# Mutating an antibody against a Dictyostelia glutaredoxin

The surface this antibody Fv covers centers on the Cys-Pro-Tyr-Cys motif of a glutaredoxin domain-containing protein from Dictyostelia. Beside the motif run an arginine-bearing loop and a helix with exposed aspartates.

Target: MDKVRALIRAHKLIIFSKTTCPYCIRVKNLFKQLGVNPFVFEIDVEGDSSIQPALYEISKSRTVPQVFINEKFIGGCDDTMSLNNKNQLVPLLKEAGLL

Starting Fv: VH: EVQLLESGGGLVQPGGSLRLSCAASGFSFDDFSMSWVRQAPGKGLEWVSTINRNGDDTYDAESVKGRFTISRDNSKNTLYLQMNSLRAEDTAVYYCAKSPGGGDSFNEEENEPPWGQGTLVTVSS VL: QSALTQPRSVSGSPGQSVTISCTGTRSNIGGNDFVSWYQQHPGKAPKVIIYDASYRPSGVPDRFSGSKSGNTASLTISGLQAEDEADYYCSAHDGLKGLFGGGTKVTVL

Folding the sequences together gives this model.
Amino acid sequence: MDKVRALIRAHKLIIFSKTTCPYCIRVKNLFKQLGVNPFVFEIDVEGDSSIQPALYEISKSRTVPQVFINEKFIGGCDDTMSLNNKNQLVPLLKEAGLL
Amino acid sequence: EVQLLESGGGLVQPGGSLRLSCAASGFSFDDFSMSWVRQAPGKGLEWVSTINRNGDDTYDAESVKGRFTISRDNSKNTLYLQMNSLRAEDTAVYYCAKSPGGGDSFNEEENEPPWGQGTLVTVSS
Amino acid sequence: QSALTQPRSVSGSPGQSVTISCTGTRSNIGGNDFVSWYQQHPGKAPKVIIYDASYRPSGVPDRFSGSKSGNTASLTISGLQAEDEADYYCSAHDGLKGLFGGGTKVTVL
Repeated sequence: MDKVRALIRAHKLIIFSKTTCPYCIRVKNLFKQLGVNPFVFEIDVEGDSSIQPALYEISKSRTVPQVFINEKFIGGCDDTMSLNNKNQLVPLLKEAGLL
Repeated sequence: EVQLLESGGGLVQPGGSLRLSCAASGFSFDDFSMSWVRQAPGKGLEWVSTINRNGDDTYDAESVKGRFTISRDNSKNTLYLQMNSLRAEDTAVYYCAKSPGGGDSFNEEENEPPWGQGTLVTVSS
Repeated sequence: QSALTQPRSVSGSPGQSVTISCTGTRSNIGGNDFVSWYQQHPGKAPKVIIYDASYRPSGVPDRFSGSKSGNTASLTISGLQAEDEADYYCSAHDGLKGLFGGGTKVTVL
């Protein structure tokens, strides 16, 4: 709980991810294409069993990726792609000072 | 045990309407995108419509755009397809499917993409 | 028209290997790993045998394997058995847009 909230506060754009997840890779590639560099927390590398329960308590999602911008849960892969397709993602990144 | 159970199919005249339902159980329905897929008699598979987990974005195949509306009720674990202005070429078995695009579940067992058994829609005079 | 191209049919003798190709574009197959393969026996619903390009659901024999290179995905059936005779469909995604190939009939000689 405390570690996840601290990570979300410390990083204007954070992705909670697993290295083998194709949805996570797709989201990372989107941000790269937009010219931003997210902080990526790889749950499967870190080995901390408290991360997934804490993410669920915050986001109510049991999937990866989980994208947070300016401490706000944006969603997973499909949500992030949807925001981008509707031209709503870049404004959020600008509000956070990342573009 | 993951289950998707379609219902609401039947015989309808051209120009008529039907509403399909898909009851989901055994997985966290609100974590995944969901789709309707159809197969006309003797034909291949066709992707009809997809809805993201929140229900705020959708895609419809060109053949059904403006006529079919996909929706979901996450509190009831149910996916819907409202089919209006039905045509003979809409005759098919309609399948409910869990779709990629949402993410990988923390529970690996839920990442397999289940399909339902299908419900038959026949559009005929 | 189908956005994904599959051969209409392939055949092999029991014990041999067959490979089915599924060719799309950069926007669907080339750009991500959301490729699935479905097996369908006559009169039955389709069954997922490969998802995310190369992963097998539990209960699917390891003689089924998937791979992807560039804009082409491949399903290989090694040690072909009579029950593998079926129609096989590939699918891909471009965002929420789902796509199917036209299907490939596998015949066991």

Structures and binding changes here all come from computer prediction, not measurement. Each variant is built on the best design so far, the template, and compared with it. Binder residues carry VH or VL and are numbered sequentially along each chain; residues without a prefix are the target's.

## VH F106V, VL G31Y, VL F34L

VH F106 packs against Q52, L55, R62, T63 and V64, and its backbone bonds to that of R62. VL F34 rests on Y23 and R26, while VL G31 grazes R26. These mutations leave the predicted hold far looser. No reliable pose emerges, perhaps because both aromatic contacts shrink at once.

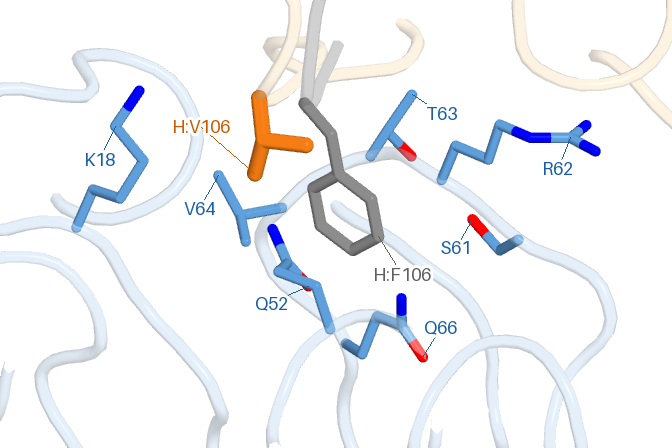
VH F106V near Q52, R62 and V64, with old side chains gray, new ones orange and target residues blue. Only one of the repeated predictions is pictured each time, with dashes for its possible hydrogen bonds; the discussion ignores those that don't recur across predictions.

## VH R53H, VH D57N, VL G95L

VH R53 hydrogen-bonds to S61 and T63 and forms a salt bridge with D79. VH D57 contacts S82 and K86, and VL G95 skims R26. The mutated complex is likely tighter, and this variant becomes the template.

VH H53 hydrogen-bonds to D79, VH N57 to K86, and VL L95 packs on M81. Leucine against methionine adds nonpolar contact, a plausible gain, though the credit cannot be divided.

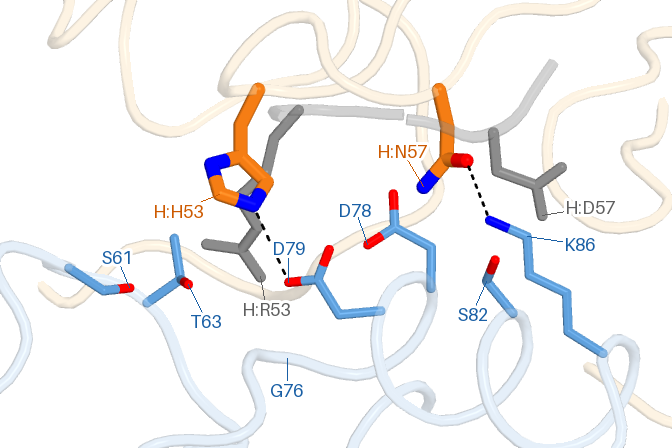
VH R53H and VH D57N near D79, S82 and K86.

## VH D31E, VH S33G, VL Y55I

VH D31 packs on R62 and T63, engaging both the charge and backbone of R62. VH S33 hydrogen-bonds to D78, and VL Y55 brushes T20. This variant loses on predicted affinity.

The longer VH E31 reaches S61 but gives up the salt bridge, which may be part of the cost. Neither other new residue makes steady contact.

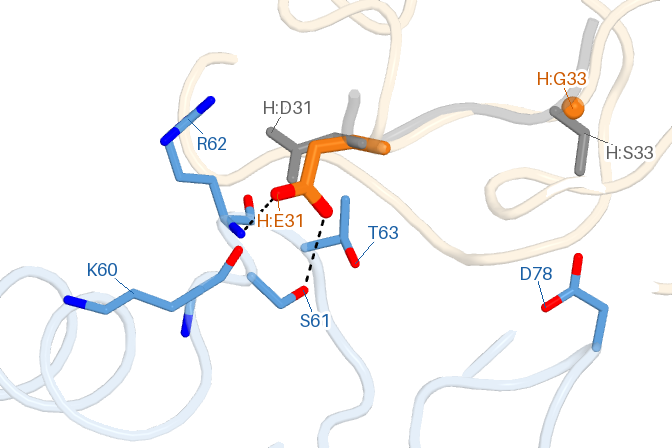
VH D31E and VH S33G near S61, R62 and D78.

## VH P100I, VH G101S, VH G103Q

VH P100 packs on Y23, VH G101 bonds backbone to backbone with D78, and VH G103 lies lightly against Y23 and T63 through P65. The mutations probably impair binding severely.

VH I100 makes a backbone bond to Y23, VH S101 loses the D78 bond, and VH Q103 packs on T63. Replacing proline and glycines together may disturb the shape of CDR-H3.

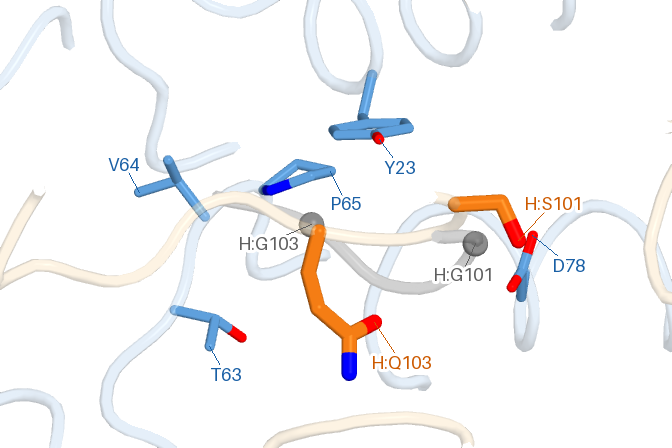
VH G103Q and VH G101S near Y23, T63 and D78.

## VH D31W, VH G103S, VL L96K

VH D31 pairs with R62, VH G103 lies near V64, and VL L96 grazes D78. The mutations greatly weaken the predicted association, leaving no trustworthy pose. Tryptophan cannot complement the charge of R62, and even serine may crowd VH position 103.

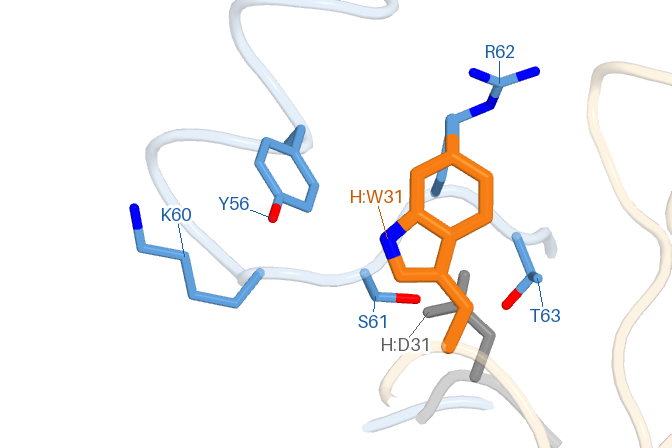
VH D31W near S61, R62 and T63.

## VH N57D, VH G103I, VL L95V

VH N57 bonds to K86, VH G103 skims the T63 loop, and VL L95 packs on M81. The modelled hold becomes looser.

VH D57 gains an S82 hydrogen bond and a K86 salt bridge, VH I103 packs on T63, and VL V95 shifts to D78. However, VH G101 and VH G102 lose their backbone bonds to D78 and C77, and VL F34 leaves P22. The isoleucine may be displacing the loop.

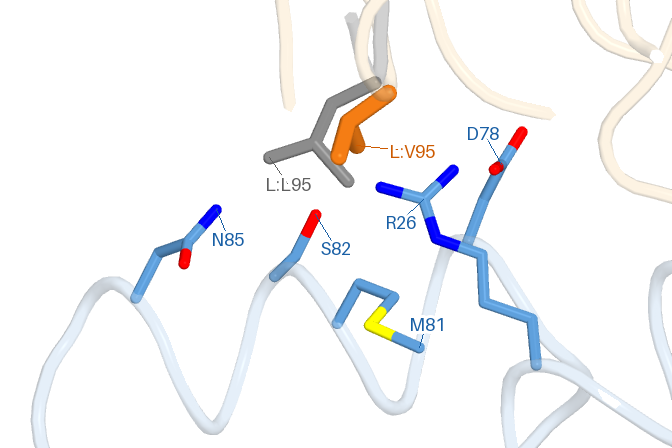
VL L95V near D78 and M81.

## VH G103I, VH F106A, VL F34L

VH G103 and VH F106 sit along the T63 loop, while VL F34 covers P22, Y23 and R26. The resulting complex is likely far looser and has no dependable pose. Lost aromatic packing and added bulk in CDR-H3 could both contribute.

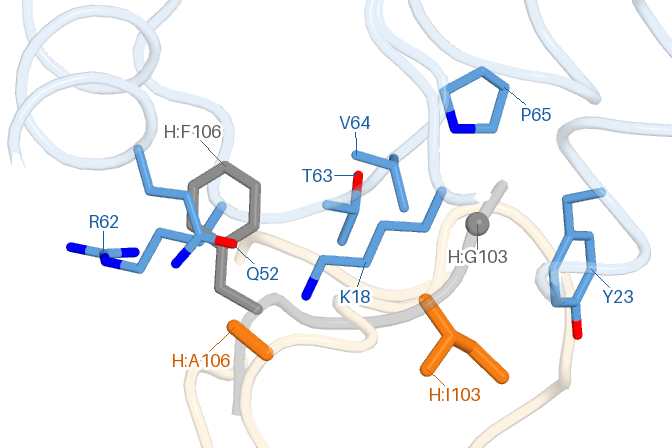
VH F106A and VH G103I, overlaid on the template's pose, near Y23, R62 and V64.

## VH S28T, VH F106Y, VL Y55N

VH S28 grazes R62, VH F106 nestles against L55 and V64, and VL Y55 brushes T20. This variant loses heavily on predicted affinity, and its pose is uncertain. The phenylalanine's site may have no room for a hydroxyl, although the other mutations could be responsible.

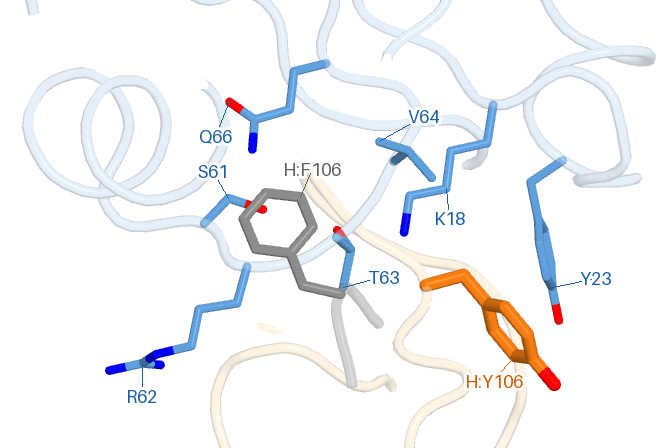
VH F106Y, overlaid on the template's pose, near R62, V64 and Q66.

## VH D31Y, VH G103I, VL N32W

VH D31 holds R62, VH G103 skims V64, and VL N32 just reaches R26. These mutations probably impair binding badly, and the model finds no convincing pose. Each adds bulk, and the first also removes the charge facing R62.

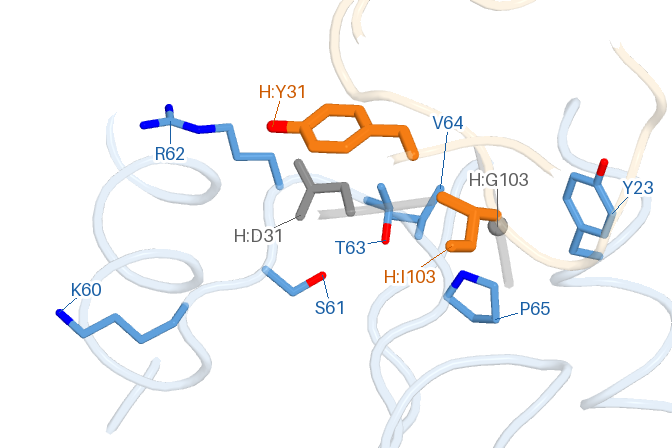
VH D31Y and VH G103I near R62, T63 and V64.

## VH G101H, VH D104E, VH F106L

VH G101, VH D104 and VH F106 make backbone bonds to D78, V64 and R62, respectively, and VH D104 also packs on C21 and Y23. The changes sharply weaken the predicted association.

VH E104 keeps its contacts and adds a K18 salt bridge, but VH H101 loses its bond and VH P100 leaves Y23. VH L106 touches K18, Q52 and V64 but no longer packs on L55, R62 or T63, suggesting that leucine underfills the site.

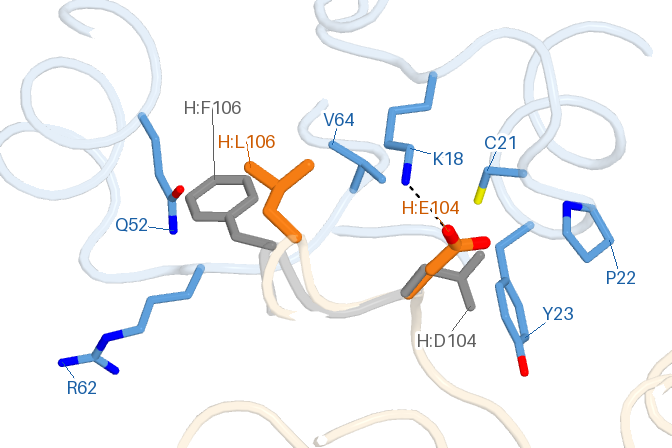
VH F106L and VH D104E near K18, Y23 and V64.

## VH F32L, VH G102D, VL D52L

VH F32 grazes T63, VH G102 bonds to the C77 backbone, and VL D52 packs on P22. The predicted hold ends up looser.

VL L52 packs on P22 and Y23, VL Y55 gains P22, and VH L32 loses contact. VH D102 trades its backbone bond for a spot near D78, where like charges probably repel. Neighboring contacts with D78, Y23 and P22 also disappear.

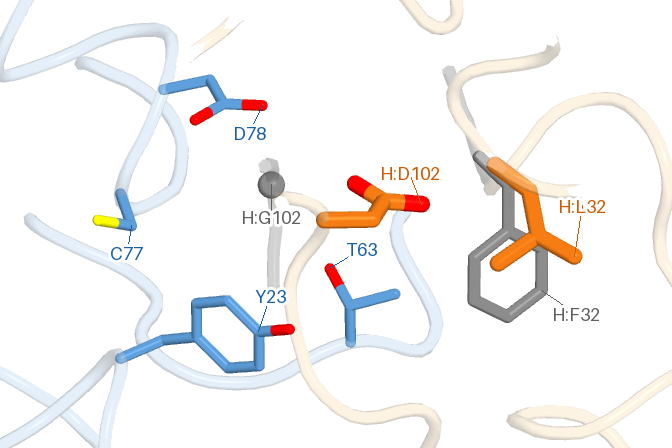
VH G102D and VH F32L near T63, C77 and D78.

## VH G103I, VH D104F, VL N32D

VH G103 borders V64, VH D104 lies on C21 and Y23, and VL N32 grazes R26. This complex is likely much looser, with no credible pose. Every variant carrying VH G103I has lost ground, so this says little about phenylalanine itself.

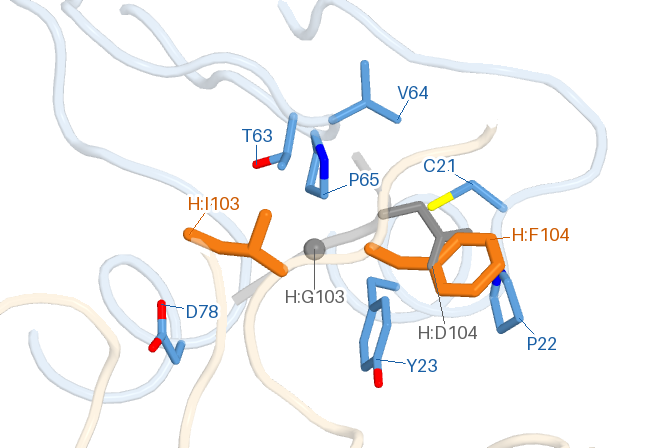
VH D104F and VH G103I near C21, Y23 and V64.

## VH D31L, VH F106Q, VL R26Y

VH D31 and VH F106 both grip R62 and T63, while the binder's own VL R26 brushes Q33. The variant loses on predicted affinity.

It also docks differently: VH L31 meets P22, I25 and R26, VH Q106 meets D78, and VL Y26 meets D48 and S49. The replaced VH side chains may have helped set the original orientation.

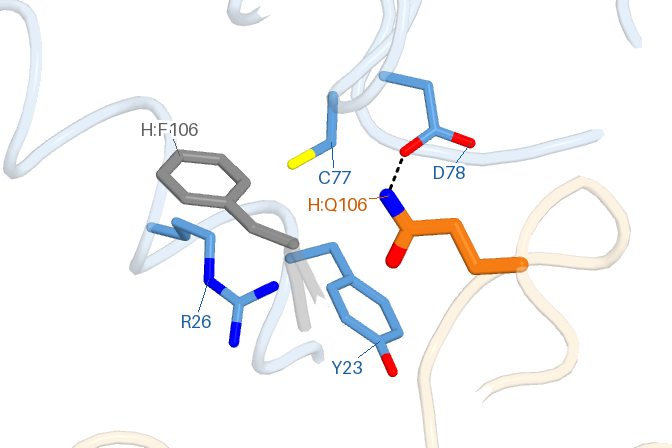
VH F106Q near Y23, C77 and D78, with the old binder overlaid on the new pose.

## VH N52G, VH G101N, VL G31L

VH N52 lightly touches D78 and D79, VH G101 bonds to the D78 backbone, and VL G31 has no steady contact. The mutations probably impair binding greatly.

VH N101 still hydrogen-bonds to D78, the other new residues make no lasting contact, and VH P100 leaves Y23. These modest shifts do not explain so large a drop.

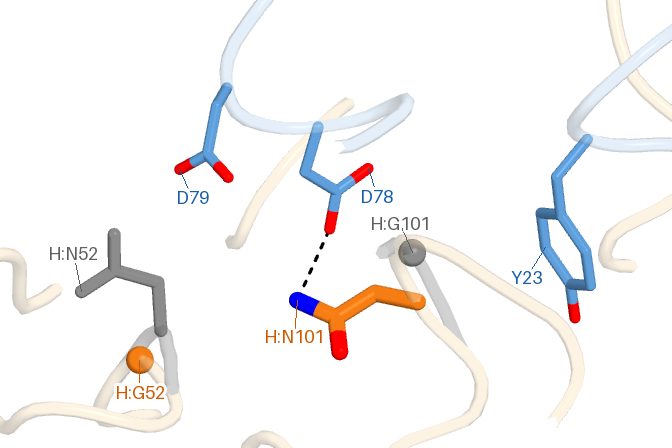
VH G101N and VH N52G near Y23, D78 and D79.

## VH G101D, VH D104W, VL A53D

VH G101 bonds to D78, VH D104 packs on C21 and Y23, and VL A53 has no steady contact. The mutations strengthen the predicted association, making this the new template.

VH W104 spreads across T20, C21, P22 and Y23 and keeps the V64 backbone bond. VH D101 only grazes Y23, and VL D53 stays out of contact. The VH P100 backbone and VL D52 now hydrogen-bond to Y23. The broad indole ring plausibly outweighs the D78 bonds lost at VH positions 33 and 101, though it is never tested alone.

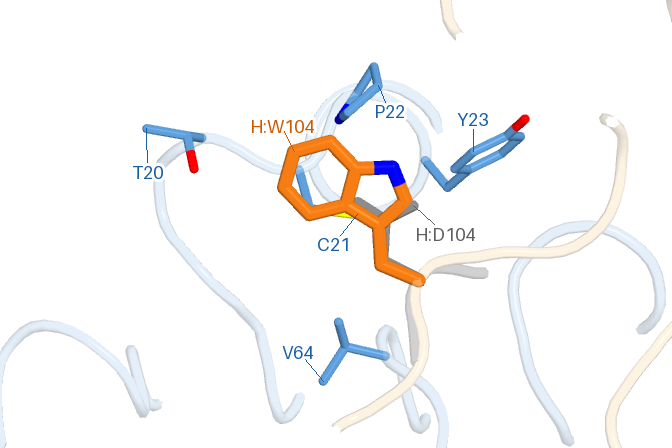
VH D104W near T20, C21, P22 and Y23.

## VL N32G, VL Y55R, VL K97T

In this template, the VL N32 backbone bonds to R26, VL Y55 bonds to the T20 backbone, and VL K97 has no steady contact. The computed hold becomes far looser.

VL G32 keeps its bond and VL T97 remains clear of the target. VL R55 loses T20, the most visible candidate for the cost.

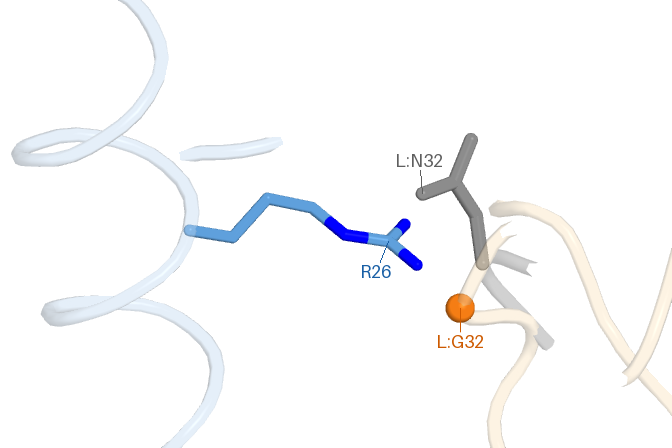
VL N32G beside the target's R26.

## VH S105G, VL F34I, VL L95V

VH S105 skims R62 and T63, VL F34 packs on P22 and Y23, and VL L95 on D78 and M81. The new complex is likely much looser.

Both smaller VL residues keep their partners, VH G105 also grazes K18, and VH N57 gains an S82 bond. Yet VH F106 leaves V64 and VL Y55 loses T20, hinting at a poorer overall fit.

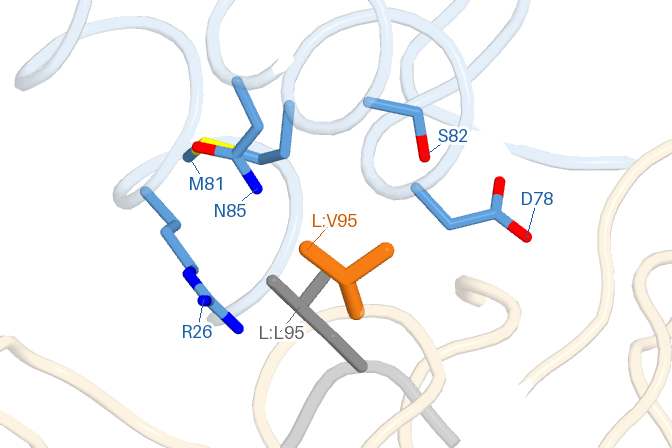
VL L95V near D78, M81 and S82.

## VH P100A, VL N32G, VL Y55R

VH P100 and VL N32 make backbone bonds to Y23 and R26, and VL Y55 bonds to T20. The variant loses badly on predicted affinity and has no reliable pose. Both VL mutations appeared in an earlier large loss, so the proline's role remains unclear.

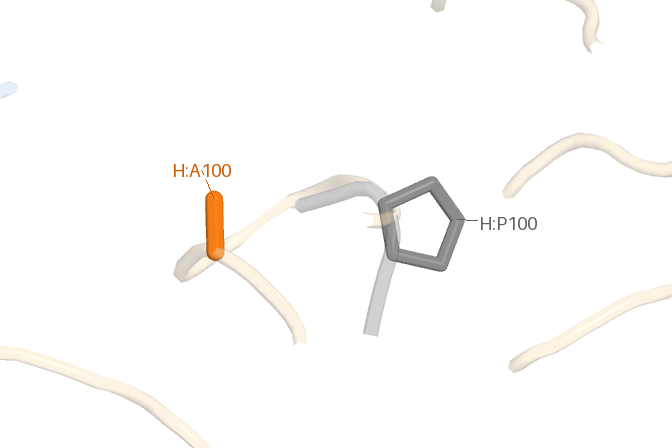
VH P100A, overlaid on the template's pose, with no target residue close enough to draw.

## What this target wants

The best design carries VH R53H, VH D57N, VH G101D, VH D104W, VL A53D and VL G95L. It is predicted to bind far better than the start, with a confidently modelled interface.

Final Fv: VH: EVQLLESGGGLVQPGGSLRLSCAASGFSFDDFSMSWVRQAPGKGLEWVSTINHNGDNTYDAESVKGRFTISRDNSKNTLYLQMNSLRAEDTAVYYCAKSPDGGWSFNEEENEPPWGQGTLVTVSS VL: QSALTQPRSVSGSPGQSVTISCTGTRSNIGGNDFVSWYQQHPGKAPKVIIYDDSYRPSGVPDRFSGSKSGNTASLTISGLQAEDEADYYCSAHDLLKGLFGGGTKVTVL

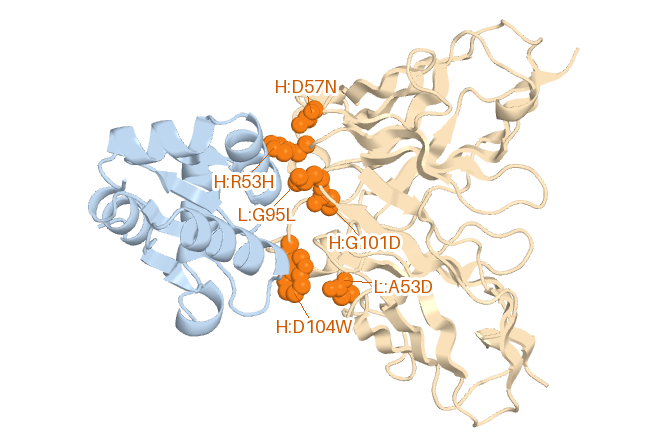
The final complex, with the target pale blue, the binder pale orange and mutated side chains as orange spheres.

Because mutations always come in groups, preferences at single positions are inferences. The predictions favor an aromatic core: VH W104 over T20 through Y23, VH F106 against Q52, L55 and R62 through V64, and VL F34 on P22 and Y23. Backbone bonds to V64 and R62 secure CDR-H3.

Around that core, they favor polar partners: VH D31 at R62, VH H53 at D79, VL D52 at Y23, VL Y55 at T20 and VL D94 in a salt bridge with R26. VL L95 supplies nonpolar packing on M81.

They disfavor any tested replacement of VH F106 or VH G103, bulk at VH position 31, an acid at VH position 102 beside D78, and smaller side chains at VL positions 34 and 95. New salt bridges do not rescue variants that also lose packing or backbone bonds.